Mutations of a helical minibinder against a DUF1090 protein

The target was a DUF1090 domain-containing protein from Gammaproteobacteria. Its binding site was a mostly helical surface, rich in charged and polar side chains. All structures and binding effects described here were computed, and none was measured.

Target sequence: MSNKTTTWVAAIMLAVPALAAPGLAQAATSQLTGCAAKQHEIEQQLVHAREQGNAGRVRGLEEALQSVKDHCTDEGLLKSRQVKVQEKEREVKERTHELKEAQASGQQEKIEKRQRKLAEAQAELAEARAELTK

Starting binder, 88 residues: SDEQEAEMEELLEFLQKQLATDLKMIFEAQDTVAEQAAQGGGGNEEELERSKRFLRALQLAFLESQAEIEQAEQELEQFEEQQAQQNQ

A model of the two together, with the target as the first chain:
């Protein structure tokens, strides 16, 4: 069994859900987004879990895959990600207000702490915005 | 042997990437559950329960992956300790 580690390490992205009609953007299947991307990722993880012989993990992933196939919609996923962006925008505004209050107090240690918190919130907002196109 | 240690390290690296992927999926599923729970009521309850089941399924897969990483880390650590003792 010492040779199994090399047969399942490479994440070969050759599995393509070919449900699209011929004549439309077949080349875009390597750039899956939304629910199709979620399904593809779970399918890849299933291949690996079966190769590893991890029955517990296979069971969990099979349940997750079935749920995505039955219930995931691109509209719902996009709405959820947009709500997340709005939440992070509110957090940036709140951290910005807190920084202005710290600046008005003149306490240098508070100012520096609020600057770090604002930077954290801005990074989280950037991550949430990046998810909109995945 | 050096070859055996390299195989253990490659497995660990693979499992760590697997765990990172699991966490990304779990975080997004958690956000979905929280969003739907805030809406409340009606047909949203059925959608909420489906989202909770999806999250639970991902969590089960994550726990198995985490256990696998812990075992692989222990095996590598023990192997390296044996090699260090043999070289002293």
């Amino acid at each position: 069994m010492s040779n199994k580690t090399t047969t399942w390490v490479a994440a070969i992205m050759l599995a393509v859900p070919a449900l699209a009609a011929p004549g439309l953007a077949q080349a875009a299947t390597s750039q899956l987004t939304g629910c199709a991307a979620k399904q593809h990722e779970i399918e890849q993880q299933l291949v690996h879990a079966r190769e590893q012989g991890n029955a517990g993990r296979v069971r969990g992933l099979e349940e997750a895959l079935q749920s995505v196939k039955d219930h995931c919609t691109d509209e719902g996923l996009l709405k959820s990600r947009q709500v997340k962006v709005q939440e992070k925008e509110r957090e940036v505004k709140e951290r910005t207000h807190e920084l202005k209050e710290a600046q008005a107090s003149g306490q240098q240690e508070k100012i520096e702490k609020r600057q770090r918190k604002l930077a954290e919130a801005q990074a989280e907002l950037a991550e949430a915005r990046a998810e909109l196109t995945k | 042997s050096d070859e055996q240690e390299a195989e253990m390290e490659e497995l660990l690296e693979f499992l760590q990437k697997q765990l990172a992927t699991d966490l990304k999926m779990i975080f997004e599923a958690q956000d979905t559950v929280a969003e739907q729970a805030a809406q409340g009521g009606g047909g949203n309850e059925e959608e909420l329960e489906r989202s909770k089941r999806f999250l639970r399924a991902l969590q089960l897969a994550f726990l198995e992956s985490q256990a696998e990483i812990e075992q692989a880390e222990q095996e590598l650590e023990q192997f390296e300790e044996q090699q260090a003792q043999q070289n002293q």

The binder laid two helices against the site. Helix 1 ran past target residues H48, E41 and K38 and on to S80, R81 and K84, while helix 2 followed the target from Q52 to H71. Each mutant was made from, and compared with, the best design up to that point, called the parent.

F54R, in helix 2, scored far below the starting design. The phenylalanine had rested against target K38, I42, A64, S67 and V68, and with arginine there the binder could not be placed reliably. A charged group was probably a poor substitute for an aromatic ring on this largely nonpolar patch.

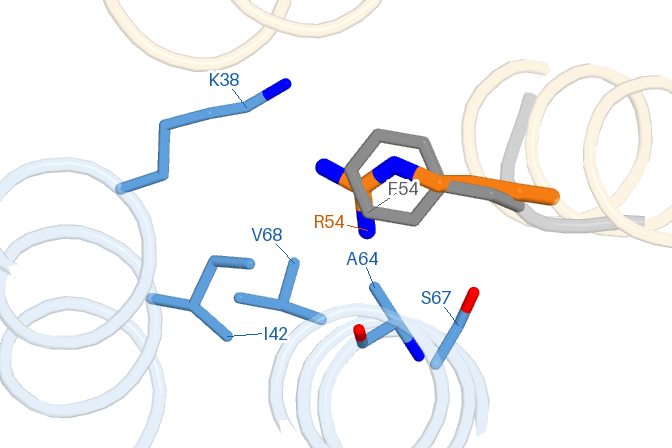
F54R overlaid on the parent's pose, with the old side chain in gray, the new one in orange, and target K38, I42, A64, S67 and V68 in blue. Only one of the repeated predictions is pictured each time, with dashes for its possible hydrogen bonds; the description keeps to bonds found in a majority of the models.

E10M, in helix 1, made a poorer predicted binder. The glutamate had held no lasting contact with the target, yet the mutant's binding position was uncertain. The contacts did not explain this result.

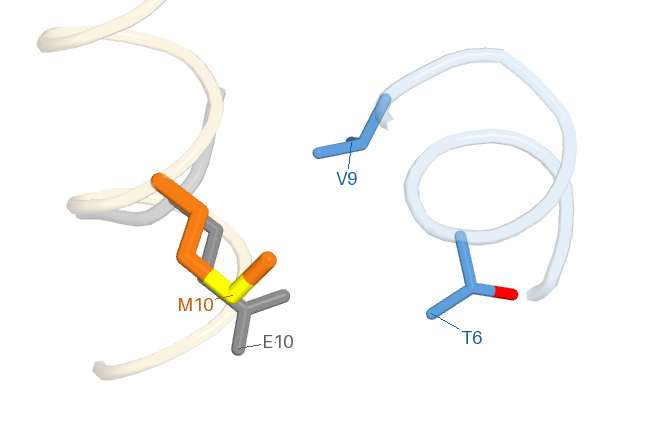
E10M superimposed on the parent's pose, with target T6 and V9.

L11E, also in helix 1, was predicted to boost binding, and this mutant became the parent. The leucine had leaned on target W8, whereas the glutamate found no consistent partner. Elsewhere, binder Q18 gained a hydrogen bond to target H48, and binder K24 a salt bridge to target E131, so the benefit may have been indirect.

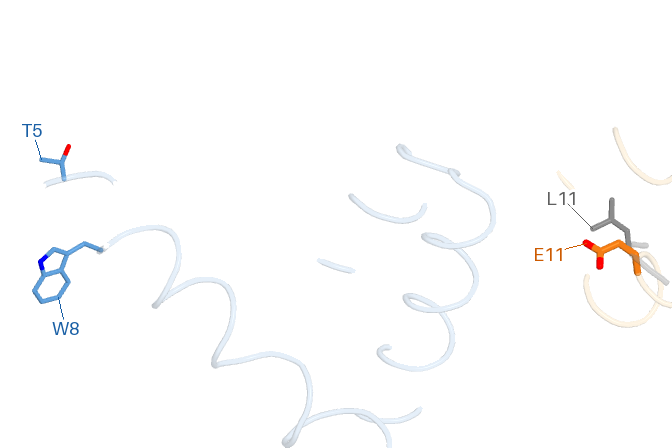
L11E with target T5 and W8.

E28K, in helix 1, scored far below the new parent. The glutamate had formed salt bridges with target K38 and R81, despite lying close to the like-charged target E131. The mutant gave no dependable model of the complex, probably because lysine put a positive charge beside those basic residues.

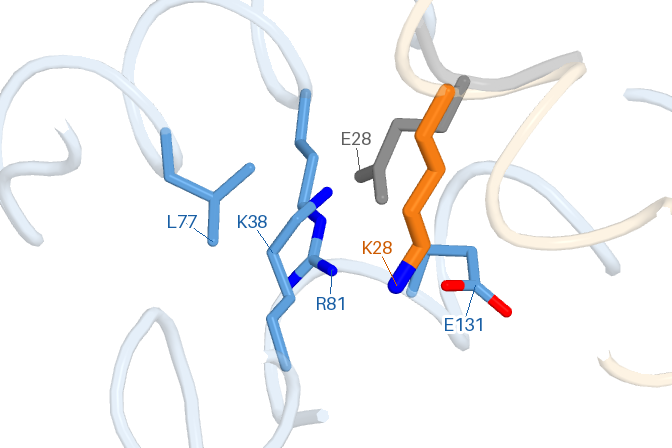
E28K set on the parent's pose, with target K38, L77, R81 and E131.

F14S was predicted to diminish binding greatly. This helix 1 phenylalanine had lain against target H48, and the mutant had no well-defined position on the target. Serine was likely too small and polar to replace the broad face of the ring.

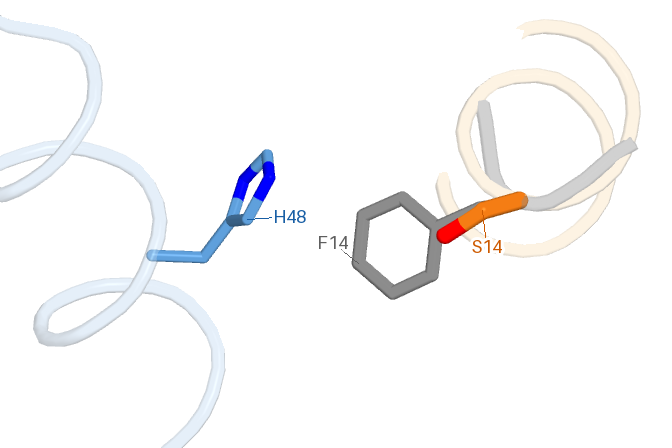
F14S overlaid on the parent's pose, with target H48.

E68D, in helix 2, scored about level with the parent and was not kept. Aspartate preserved the hydrogen bond that the parent's glutamate made to N54, in a target loop, although binder Q18 lost its bond to target H48. The position appeared to accept either length of acidic side chain.

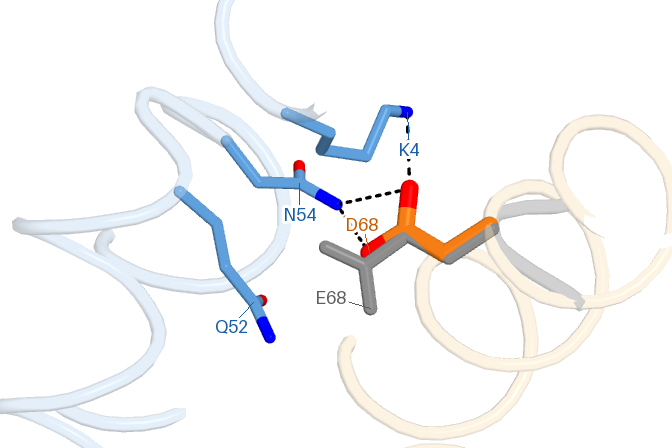
E68D with target K4, Q52 and N54, the parent laid onto the mutant's pose.

A57S, in helix 2, gave a far poorer predicted binder. The alanine had sat against target E63 and A64, and no reliable placement emerged with serine. Serine adds only a hydroxyl, which suggested that this close approach between helices tolerated little extra bulk or polarity.

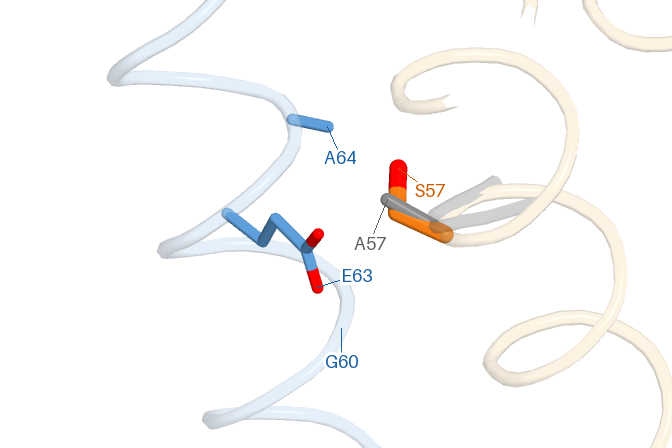
A57S set on the parent's pose, with target G60, E63 and A64.

F54R, now made in the parent carrying L11E, scored far below it. Here the ring had touched target K38, A64, S67 and V68, and arginine again left the complex uncertain. The apparent need for a nonpolar side chain held in both backgrounds.

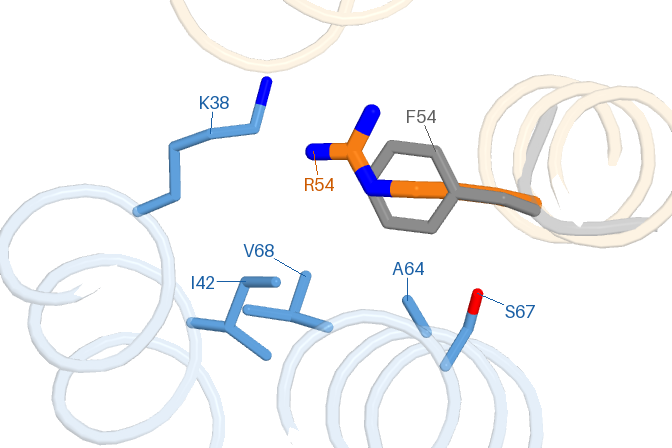
F54R superimposed on the pose of the L11E parent, with target K38, I42, A64, S67 and V68.

E35R, in helix 1, scored above the parent and was carried forward alongside L11E. Arginine kept the glutamate's hydrogen bond to target S80 and its contact with target V83, and also reached target E87. A longer, positive side chain may have suited that acidic neighbor. The gain came even though the salt bridge between binder K24 and target E131 was lost.

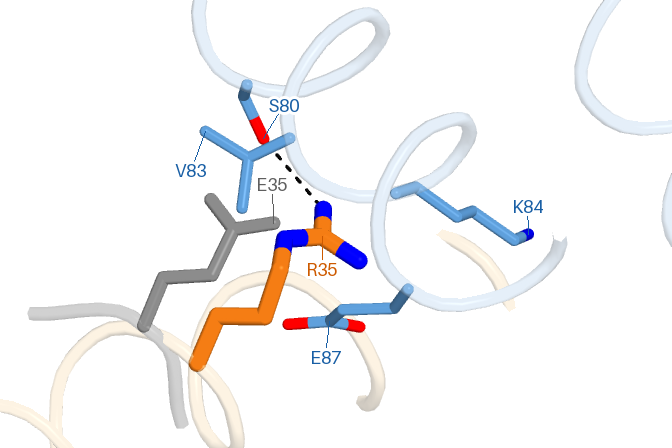
E35R with target S80, V83, K84 and E87.

A57E was predicted to diminish binding sharply. Where alanine had fitted against target E63 and A64, glutamate yielded no trustworthy arrangement. Repulsion from target E63 could have contributed, but neutral serine had also done badly, so size or polarity was the likelier common cause.

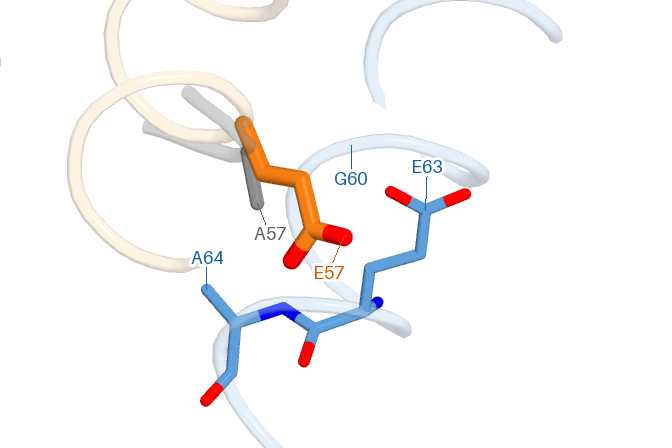
A57E overlaid on the parent's pose, with target G60, E63 and A64.

With E68K, the design became a much poorer predicted binder. The glutamate had hydrogen-bonded to target N54, and the lysine mutant could not be positioned with any certainty. Since aspartate had been tolerated, the charge reversal was the probable problem, perhaps because target R57 lay nearby.

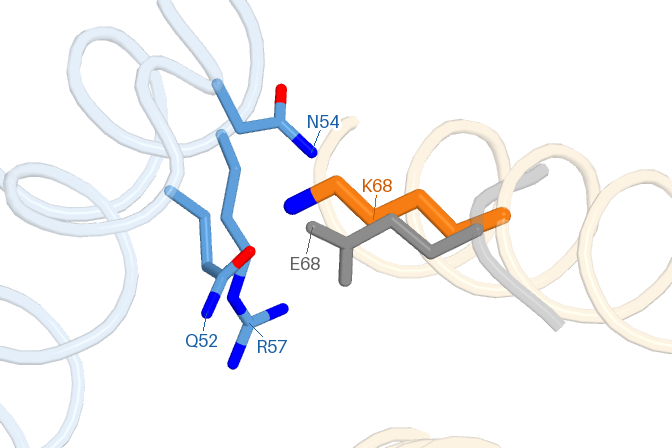
E68K set on the parent's pose, with target Q52, N54 and R57.

T21V, in helix 1, left predicted binding about the same, and the parent stood. Valine, similar in shape to threonine, stayed against target E41 and also touched target Q45. Binder S65 gained a hydrogen bond to target R57 as binder A61 lost its backbone bond to that residue, and binder R35 came near the like-charged target K84. These changes may have offset one another.

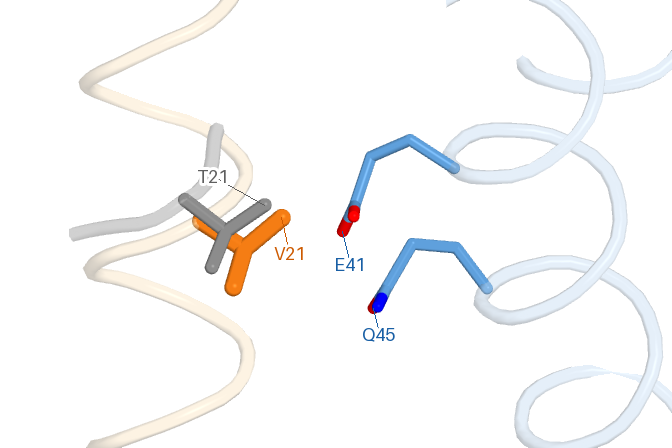
T21V with target E41 and Q45.

D22L, in helix 1, produced a better predicted binder and joined L11E and E35R in the parent. It removed a salt bridge with target R57, and the leucine only grazed target Q45. Binder Q18, however, went from resting against target R57 to hydrogen-bonding with it, and gained both packing and a backbone hydrogen bond with target Q45. Binder A61 lost its backbone bond to target R57. The benefit plausibly came from the rearrangement around binder Q18 more than from the leucine's own contact.

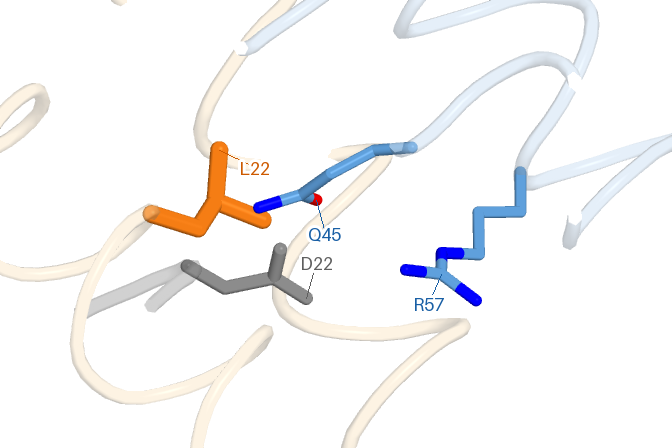
D22L with target Q45 and R57.

S65A, in helix 2, scored much like the parent and was not adopted. Serine had hydrogen-bonded to target R57, and alanine simply lay against the same residue. The hydroxyl therefore seemed to add little.

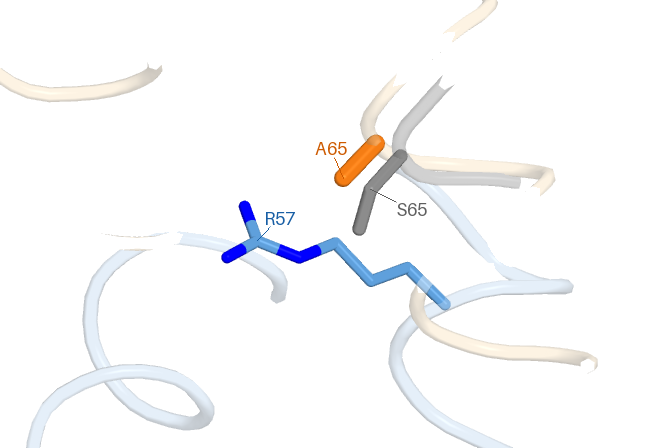
S65A with target R57.

M25N, in helix 1, was predicted to diminish binding. Methionine had nestled against target I42, while asparagine made hydrogen bonds to target K38 and E41, and the binder shifted on the target. The new polar bonds, which compete with water, apparently did not repay the lost hydrophobic contact.

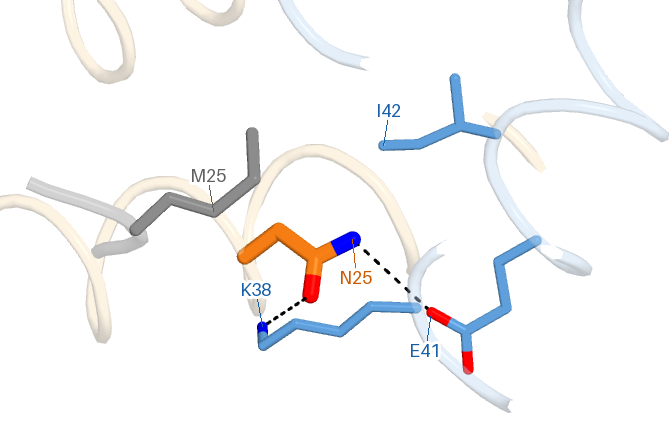
M25N with target K38, E41 and I42.

E28W scored far below the parent. Tryptophan could not supply the glutamate's salt bridges to target K38 and R81, and the mutant had no convincing binding mode. Bulk may have played a part, but together with E28K the result pointed to a need for negative charge here.

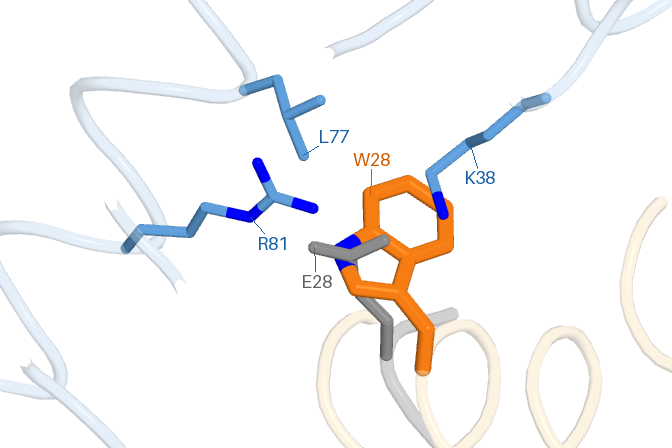
E28W with target K38, L77 and R81.

T32N, in helix 1, made no clear difference to predicted binding and was left out. Threonine had only brushed target S80, whereas asparagine formed a hydrogen bond with it. As at binder position 65, the presence of such a bond seemed to matter little.

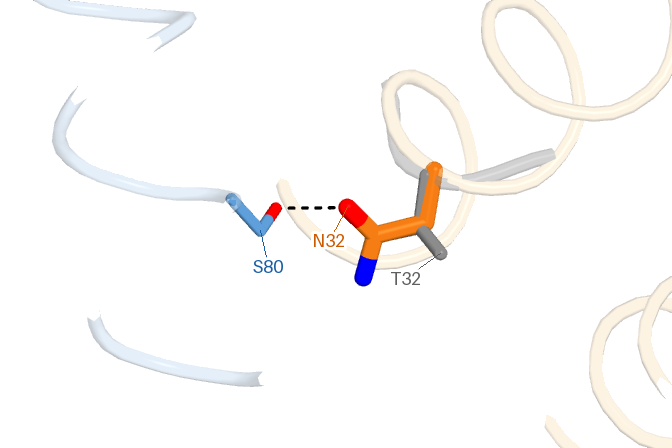
T32N with target S80.

The A57Q mutant was a far poorer predicted binder than its parent. Alanine's close fit against target E63 and A64 gave way to an uncertain complex. Glutamine is about the size of glutamate but uncharged, which supported the inference that this spot needed a small, nonpolar residue. All the replacements tried were both larger and more polar, so those effects could not be separated.

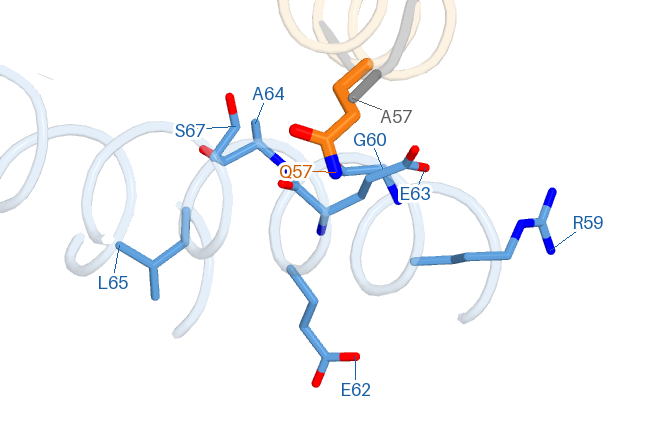
A57Q superimposed on the parent's pose, with target residues including G60, E63, A64 and S67.

The best design overall carried L11E, D22L and E35R. It scored far above the starting design, and its interface was predicted with confidence.

Final sequence: SDEQEAEMEEELEFLQKQLATLLKMIFEAQDTVARQAAQGGGGNEEELERSKRFLRALQLAFLESQAEIEQAEQELEQFEEQQAQQNQ

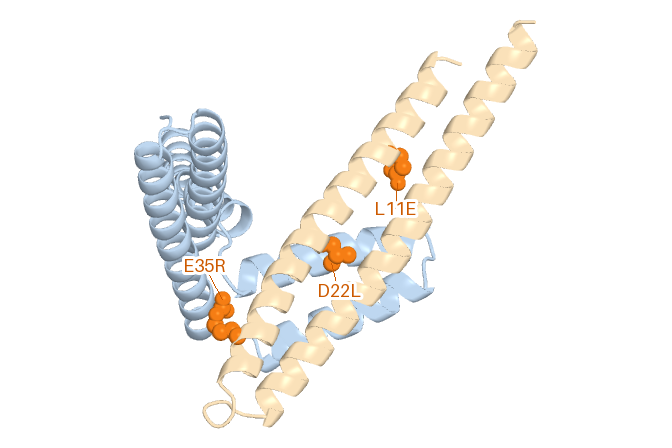
The whole final complex, with the target in pale blue, the binder in pale orange, and the side chains that differ from the start as orange spheres.

Against this target, the predictions favored a binder with nonpolar contacts flanked by well-placed acidic residues. On helix 2, that meant an aromatic F54 against target A64, S67 and V68, a small A57 against target E63 and A64, and either glutamate or aspartate at position 68, near target N54 and R57. On helix 1, it meant an aromatic F14 on target H48, a hydrophobic M25 on target I42, and an acidic E28 paired with target K38 and R81.

The predictions also preferred arginine to glutamate at binder position 35, leucine to aspartate at 22, and glutamate to leucine at 11, where it hydrogen-bonded to target H48 in the final model. Binder positions 21, 32 and 65 accepted the modest changes tried. The changes to avoid were positive charge at binder positions 28, 54 or 68, tryptophan at 28, larger polar residues at 57, small polar residues at 14 or 25, and, for no evident reason, methionine at 10. An added hydrogen bond was not enough by itself to raise predicted binding.